# Side-chain swaps in an antibody Fv against a putative cytoplasmic protein from Enterobacteriaceae

A helical glutamate, flanked in sequence by valine and isoleucine, marks the site considered here on a putative cytoplasmic protein from Enterobacteriaceae. Acidic and aliphatic side chains are interspersed along its helix. The binder is an antibody Fv made of a VH and a VL chain.

Target sequence: MNDYGDLPLTVLFTSQQIIIETYICPANTIRNTAEFNVFLLRNQKVLPLSSVGITRVKQEEYYVTFGALSLNSSLDDVTLEITTLIENALDIVEITQDYLQE

Starting design: VH: EVQLVQSGAEVKKPGASVKVSCKASGYTFTSYAIHWVRQAPGQGLEWIGGIYPFVNVPVYRRKFQGRVTMTADTSTSTVYMELSSLRSEDTAVYYCARFSKETYKMVWGQGTLVTVSS VL: DVQVTQSPSSLSASVGDRVTITCRSSQSLTGGLLPNLLSWYLHKPGKAPQLLIYEASNRASGVPDRFSGSGSGTDFTLTISSLQPEDFATYYCMQRLRVKYTFGQGTKVEIK

Co-folded model of the target and the binder:
Amino acid sequence: MNDYGDLPLTVLFTSQQIIIETYICPANTIRNTAEFNVFLLRNQKVLPLSSVGITRVKQEEYYVTFGALSLNSSLDDVTLEITTLIENALDIVEITQDYLQE
Amino acid sequence: EVQLVQSGAEVKKPGASVKVSCKASGYTFTSYAIHWVRQAPGQGLEWIGGIYPFVNVPVYRRKFQGRVTMTADTSTSTVYMELSSLRSEDTAVYYCARFSKETYKMVWGQGTLVTVSS
Amino acid sequence: DVQVTQSPSSLSASVGDRVTITCRSSQSLTGGLLPNLLSWYLHKPGKAPQLLIYEASNRASGVPDRFSGSGSGTDFTLTISSLQPEDFATYYCMQRLRVKYTFGQGTKVEIK
Repeated sequence: MNDYGDLPLTVLFTSQQIIIETYICPANTIRNTAEFNVFLLRNQKVLPLSSVGITRVKQEEYYVTFGALSLNSSLDDVTLEITTLIENALDIVEITQDYLQE
Repeated sequence: EVQLVQSGAEVKKPGASVKVSCKASGYTFTSYAIHWVRQAPGQGLEWIGGIYPFVNVPVYRRKFQGRVTMTADTSTSTVYMELSSLRSEDTAVYYCARFSKETYKMVWGQGTLVTVSS
Repeated sequence: DVQVTQSPSSLSASVGDRVTITCRSSQSLTGGLLPNLLSWYLHKPGKAPQLLIYEASNRASGVPDRFSGSGSGTDFTLTISSLQPEDFATYYCMQRLRVKYTFGQGTKVEIK
């Protein structure tokens, strides 16, 4: 797979699903997280095949974008999710510019 | 001020690879994508792709998929674009650019001439 | 991928002429978190492209008011109301759609 091993994506197999996830930015780079979070919750449905969330790694929070797939997903389904997730991640990064700490 | 400074001109033979660097300063490197655009002699501007340095995630124009690799080195605030299997039509000036959302203005590097000749 | 077509590909004009350049996109997508927008650039050999118009109709800082932009959806226009000697250059529209950028093929404006 041409995206395997070269991309900063996490692929997690659970008992019920495949989760494909990439980081957007540390939460502490965002000036007003309450405002940004509400914006994301209201608008993230426009992101195809992806959702936005927050994950904690040790003592630091990160915004992430992720998709969840059936364990029965085909290679084509997984490839489409990866490609779409990357584009969505860059789309979200552009939005963060309005909310960055200065 | 925001600045993008590129590596120098390159002369390459067909079939070789070239790696152009773009060093950023004056802003938080990891917070903005860097894009690559080229202009061949007598041709228009052509977007090649972009990269988000925080997670080192590139997006490529389909035409270049499989021949281009973009990477970011956060320790040096530098983005690299490598184009492989060079052909004479890859002769162009290659620019890196940072997009500013507020004004949709791009800050451009000075350009790097890559010449592919036998 | 989105295609963006400019018309004309070149034109000859004299100082003082009114010039109109059009840009047509193959798609008018309104998806994503960031508005899909069109910009106009001026480009002279040996120099980086200079932003003229952003978000279809807004002049960039320092751009003379003889430059104006209009349009929406798939059809966009750059107008130069009275050409000046420094305006002989190549003009590009650029569309951003879902983090991908597409330039038109350019319009070369030459002295008549």

Nothing here is measured in a laboratory: every structure is predicted, and every effect is judged by calculation. Numbering runs sequentially along each chain and follows no antibody scheme. Binder residues carry the prefix VH or VL, and unprefixed residues, such as that glutamate, Glu94, belong to the target. Each step is compared with the baseline, the best design up to that point.

Step 1. VH Y32G/VL R98T, in CDR-H1 and CDR-L3, is expected to reduce affinity. The swaps remove an aromatic ring from one loop and a positive charge from the other. Neither the starting design nor the variant is placed reliably on the target, so contacts cannot explain the result, and neither swap can be blamed alone. Both are dropped.

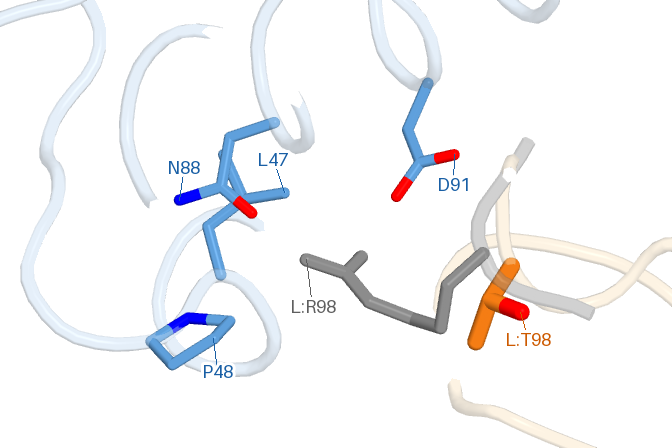
VL R98T, with the old side chain in gray, the new one in orange, and target Leu47, Pro48, Asn88 and Asp91 in blue. Dashes in these pictures mark polar contacts in a single prediction; the text goes by what most predictions agree on, which may be fewer bonds.

Step 2. VH K105A leaves predicted affinity about the same. A long cationic side chain in CDR-H3 shrinks to a methyl group, and the position of the Fv remains uncertain. The lysine appears to contribute little in this setting, and the starting design stays as the baseline.

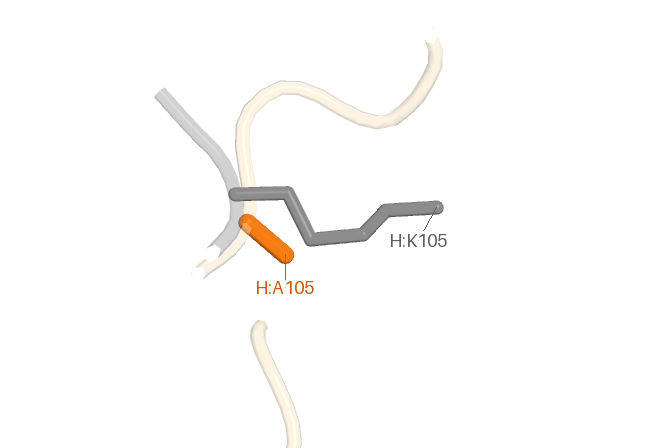
VH K105A, with the old binder laid onto the new pose and no target residue near enough to draw.

Step 3. VH N56G/K101P is disfavored by the calculation. Glycine could loosen CDR-H2, while proline restricts the CDR-H3 backbone and removes a positive charge that might suit an acidic target. Without a dependable model of either complex, these remain possibilities. The pair is discarded.

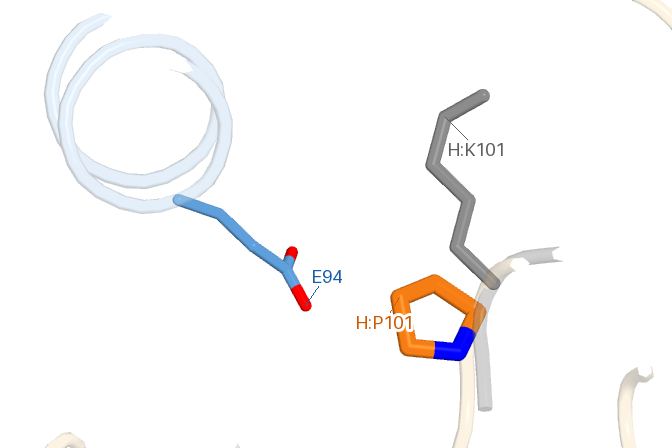
VH K101P near target Glu94, with the old binder laid onto the new pose.

Step 4. With VL G32L, predicted affinity is essentially unchanged. The baseline offers no reliable placement for the glycine, and the new CDR-L1 leucine finds no consistent partner on the target. Its added hydrophobic surface seems to go unused, and glycine is retained.

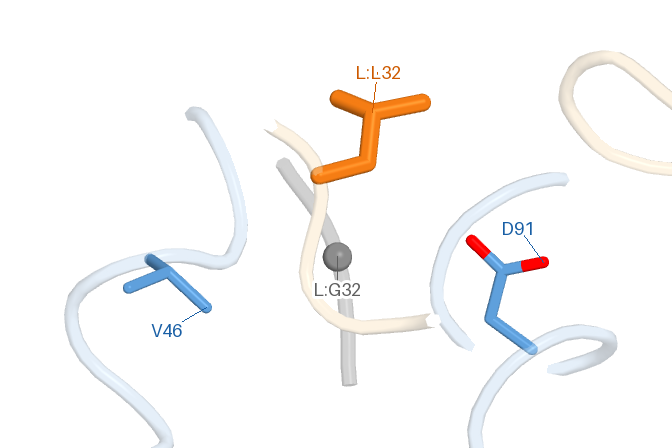
VL G32L with target Val46 and Asp91.

Step 5. VH S31N is expected to enhance affinity. Whereas the serine design has no trustworthy pose, the CDR-H1 asparagine rests against Leu100 and hydrogen-bonds to Gln97 through its backbone. That bond needs no particular side chain, so the longer amide may help indirectly, by settling the loop near the end of the target helix. The swap enters the baseline.

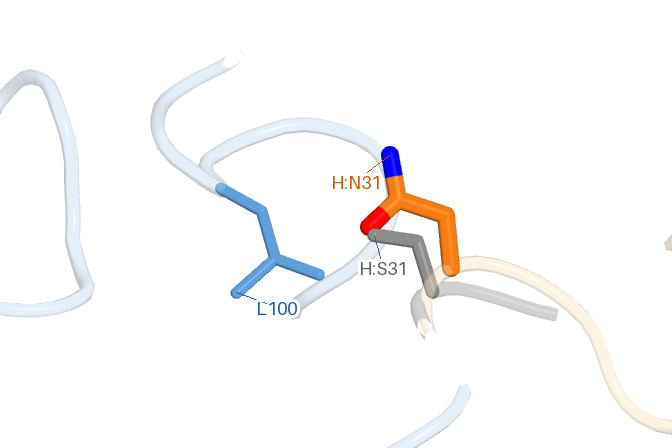
VH S31N beside target Leu100, with the old binder laid onto the new pose.

Step 6. VL V99T is favored by the calculation. In CDR-L3, valine lies against Leu90 and Asp91; threonine keeps Leu90, touches Glu87 and Tyr4, and hydrogen-bonds to that tyrosine. Exchanging a methyl for a hydroxyl preserves the branched shape and plausibly suits this partly polar patch. Elsewhere, VH Ala33 takes over the backbone bond to Gln97 from VH Asn31, which now bonds to the Gln101 backbone. VH Val57 and VH Pro58 leave Tyr4, and the proline gains a main-chain bond with Gly5. The swap is carried forward.

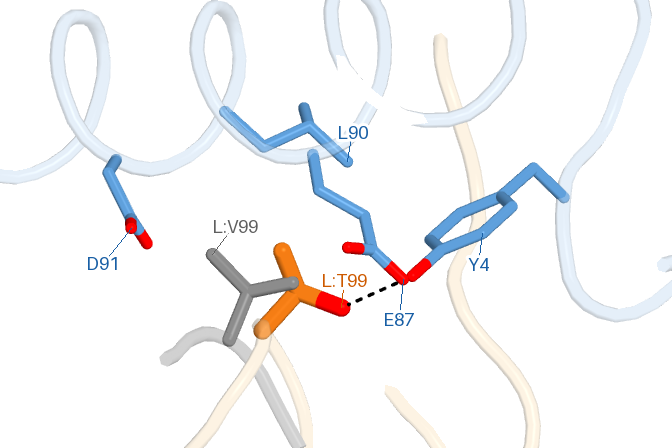
VL V99T among target Tyr4, Glu87, Leu90 and Asp91.

Step 7. With VL T99D, predicted affinity falls sharply. The threonine's contacts with Tyr4, Glu87 and Leu90 give way to a complex that cannot be modelled with confidence. A likely reason is that aspartate brings negative charge close to Glu87 and Asp91 while offering little nonpolar surface to Leu90. Threonine stays.

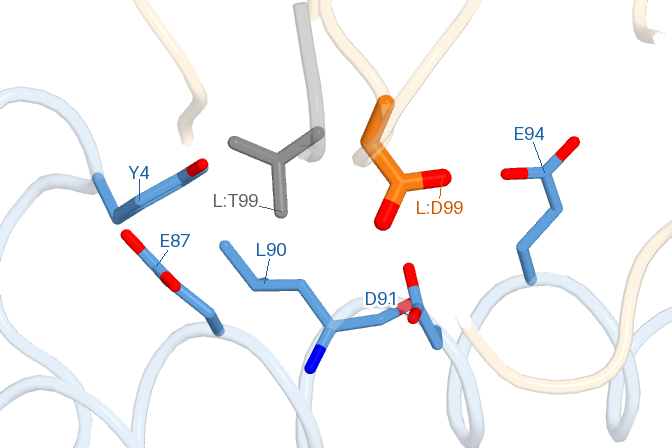
VL T99D with target Tyr4, Glu87, Leu90, Asp91 and Glu94.

Step 8. VH V55L is strongly disfavored by the calculation. The CDR-H2 valine touches Val93, and leucine additionally reaches Leu7 and Ile24. Salt bridges appear from VH Lys101 to Asp98 and from VL Arg98 to Asp91, but the CDR-H1 hydrogen bonds to Gln97 and Gln101 disappear, as does the contact of VL Leu34 with Glu94. The larger side chain may push neighboring loops out of place, so added contacts need not mean a better fit. The baseline keeps valine.

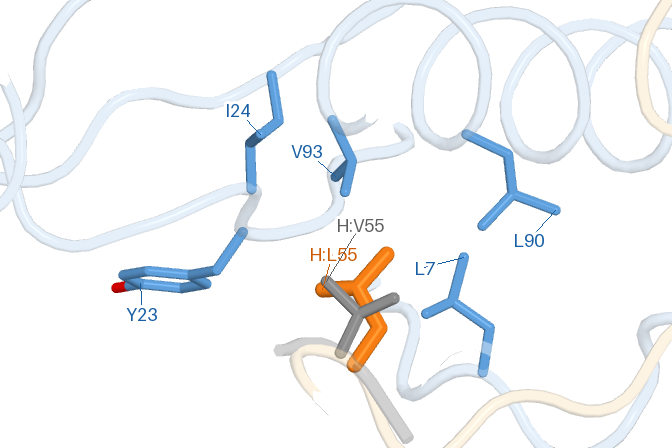
VH V55L with target Leu7, Tyr23, Ile24, Leu90 and Val93.

Step 9. VL T99L is expected to reduce affinity greatly. Leucine has no hydroxyl to offer Tyr4, and the Fv again loses its defined placement. Charge cannot be the cause this time. Since valine and threonine both support a pose while aspartate and leucine do not, the position seems to prefer a compact, beta-branched residue. The swap is rejected.

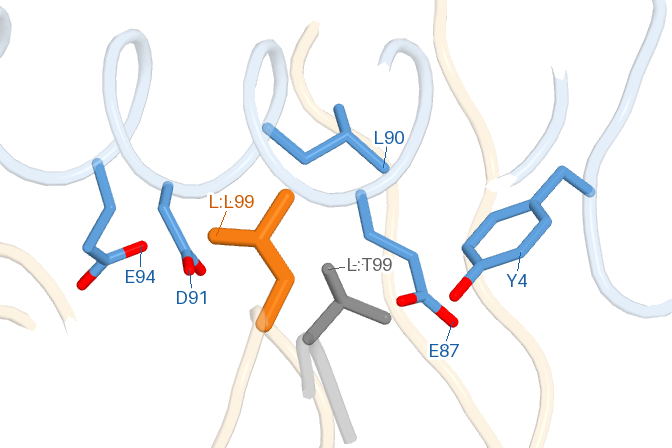
VL T99L laid onto the earlier design's pose, with target Tyr4, Glu87, Leu90, Asp91 and Glu94.

Step 10. Predicted affinity falls with VL K100D. The CDR-L3 lysine lies along Asp3 and forms a salt bridge with it, whereas aspartate makes no lasting contact, as might be expected from charge reversal. VH Thr28 and VH Asn31 gain hydrogen bonds to target Glu102, but VH Asn31 leaves Leu100 and VH Val55 leaves Val93. Lysine is retained.

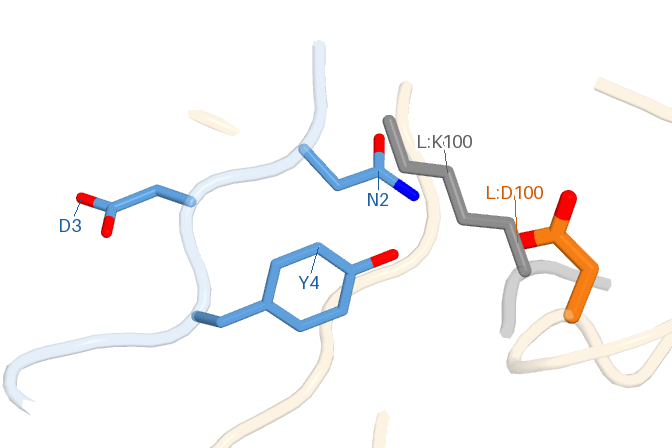
VL K100D beside target Asn2, Asp3 and Tyr4.

Step 11. VL R98S brings a large fall in predicted affinity. The arginine only grazes Tyr4 and Glu87, and serine only brushes Asp91, so direct contacts explain little. The Fv shifts, however: CDR-H1 loses its bonds to Gln97 and Gln101, and VH Tyr52 trades its bond to Glu94 for one to the Ile24 backbone. Positive charge here may help orient the Fv over the acidic helix, which would also fit step 1. Arginine stays.

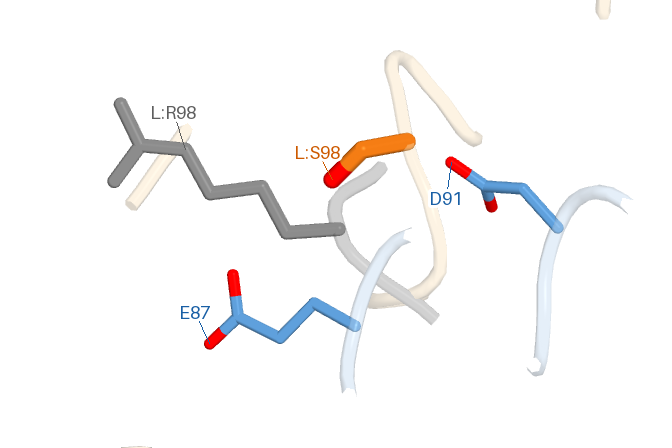
VL R98S with target Glu87 and Asp91.

Step 12. With VH F54H/M106F, predicted affinity rises. The CDR-H2 phenylalanine merely skims Ile24 and Cys25; in a shifted pose, histidine sits against Val93, Gln97 and Leu100 and hydrogen-bonds to Thr96. VH Val59 meets Leu90 and VH Lys101 forms a salt bridge with Glu94, while VH Asn31 and VH Ala33 give up contacts. A smaller, polar ring plausibly suits this mixed helix face. Neither residue at VH position 106 engages the target steadily, but an indirect effect through CDR-H3 is possible, so the credit belongs to the pair. Both join the baseline.

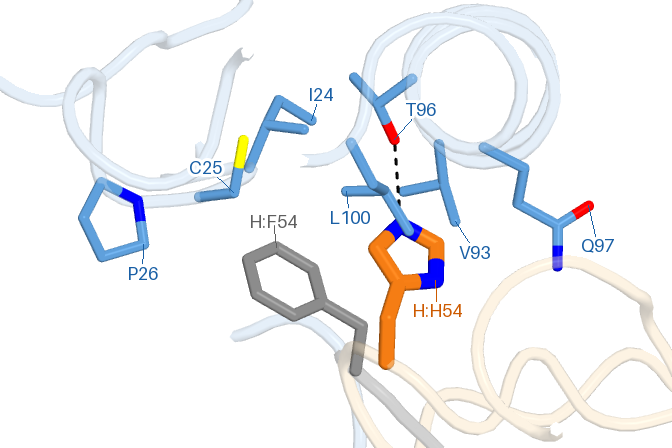
VH F54H with target Ile24, Cys25, Val93, Thr96, Gln97 and Leu100.

Step 13. VH P58T/F99L is expected to reduce affinity. The CDR-H2 proline rests on Asp6, whereas threonine makes only glancing contact with Asp3, Tyr4 and Gly5. In CDR-H3, leucine just reaches Glu94, where phenylalanine has no steady partner. Earlier CDR-H1 contacts return, but VH His54 leaves Gln97, VH Lys101 loses its salt bridge to Asp98, and VL Leu33 loses its backbone bond to Asp91. This step alone cannot separate the swaps, and neither is kept.

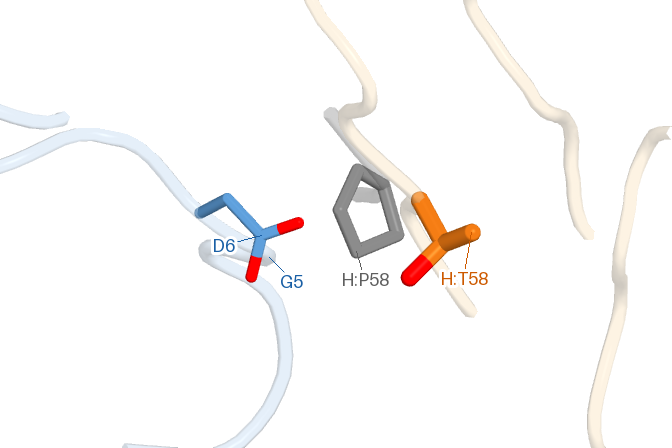
VH P58T, from the paired swap, with target Gly5 and Asp6.

Step 14. VH P58T alone is strongly disfavored by the calculation. Threonine hardly reaches Gly5 and Asp6, VH His54 comes away from Val93 and Gln97, and the salt bridge from VH Lys101 to Glu94 breaks. Proline's rigid ring probably holds CDR-H2 in a shape that presents the histidine to the helix. The milder loss in step 13 suggests that VH F99L partly offsets this swap, although its effect alone is unknown. Proline remains.

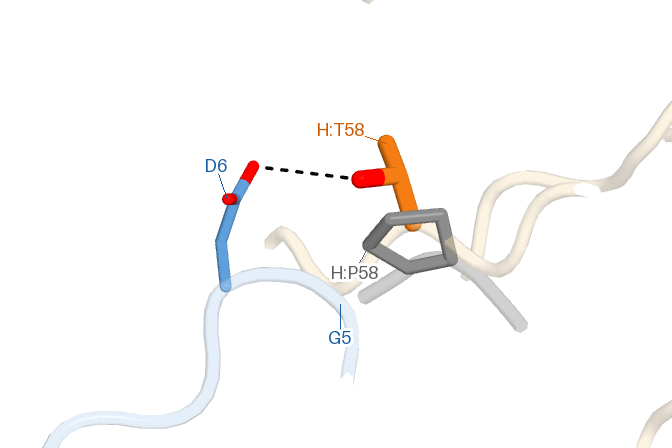
VH P58T, as a single swap, with target Gly5 and Asp6.

Step 15. VH K105A, repeated on the present baseline, makes no appreciable difference to predicted affinity. Neither lysine nor alanine holds a contact with the target. Nearby, VH Lys101 loses its packing and salt bridge with Glu94 at no evident cost, which suggests that this pairing is dispensable and is not the main cause of the loss in step 14. The baseline is unchanged.

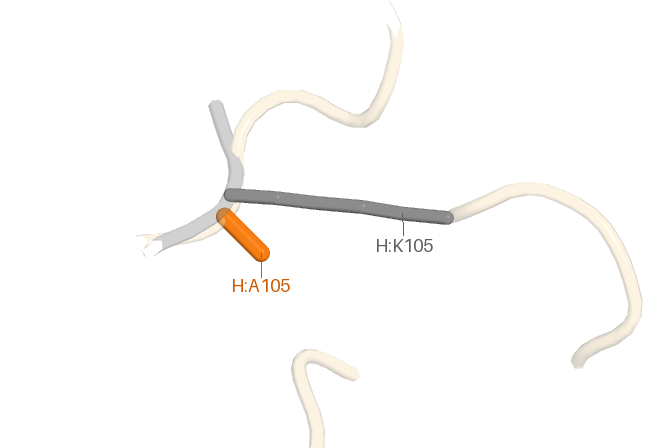
VH K105A, with no target residue close enough to be shown.

Step 16. VH T30N/VL L29V is favored by the calculation. The CDR-H1 threonine lightly touches Gln97 and Leu100, whereas asparagine forms a backbone hydrogen bond to Gln97, perhaps because it allows the loop a different conformation. VL position 29 has no stable target contact before or after, although it could influence the shape of CDR-L1. The contributions are not separated, and both swaps are kept.

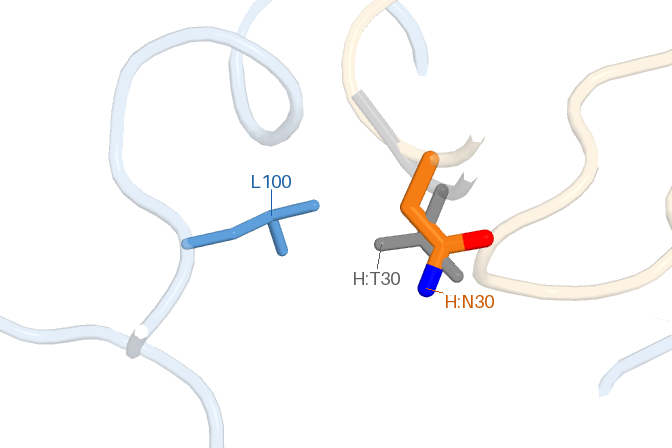
VH T30N beside target Leu100.

The best design overall is the one from step 16, carrying VH T30N/S31N/F54H/M106F and VL L29V/V99T. Its predicted affinity is far above that of the start, and its interface is modelled with confidence.

Final design: VH: EVQLVQSGAEVKKPGASVKVSCKASGYTFNNYAIHWVRQAPGQGLEWIGGIYPHVNVPVYRRKFQGRVTMTADTSTSTVYMELSSLRSEDTAVYYCARFSKETYKFVWGQGTLVTVSS VL: DVQVTQSPSSLSASVGDRVTITCRSSQSVTGGLLPNLLSWYLHKPGKAPQLLIYEASNRASGVPDRFSGSGSGTDFTLTISSLQPEDFATYYCMQRLRTKYTFGQGTKVEIK

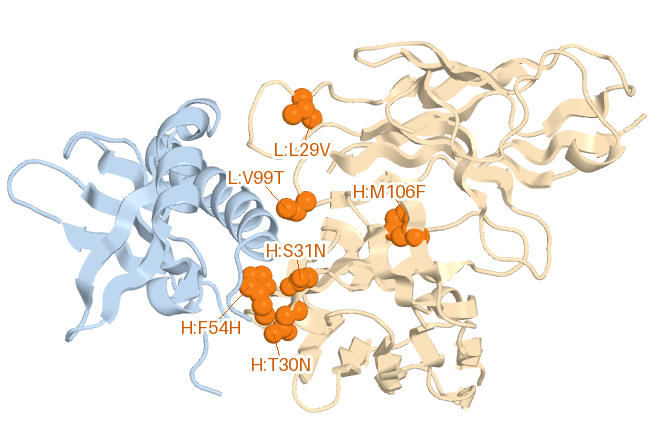
The whole final complex, with the target in pale blue, the binder in pale orange, and side chains that differ from the start as orange spheres.

The predictions favor a binder that covers the nonpolar parts of the helix from Glu87 to Asp98 and answers its acids with positive charge. In CDR-H2, rings able to hydrogen-bond serve well: VH Tyr52 spans Leu90 to Gln97 and bonds to Glu94, and VH His54 bonds to Thr96. Valines at VH positions 55, 57 and 59 meet Val93, Leu7 and Leu90, respectively. VL Leu33 lies among Asn43, Val46, Leu47 and Ile92, and VL Leu34 against Asp91, Glu94 and Ile95. Backbone bonds join VH Asn30 to Gln97 and VL Gly32 to Val46. Salt bridges link VL Arg98 to Glu87 and Asp91, VL Arg96 to Glu94, and VH Lys101 to Asp98, which also has the like-charged VH Glu102 nearby. Many of these positions are supported only by the final model, with no swap to test them.

The calculations also prefer proline at VH position 58 and a small branched residue at VL position 99, with threonine the best of those tried, although it retains only its Leu90 contact in the final pose. They disfavor aspartate at VL positions 99 and 100, leucine at VL position 99 or VH position 55, and loss of the arginine at VL position 98.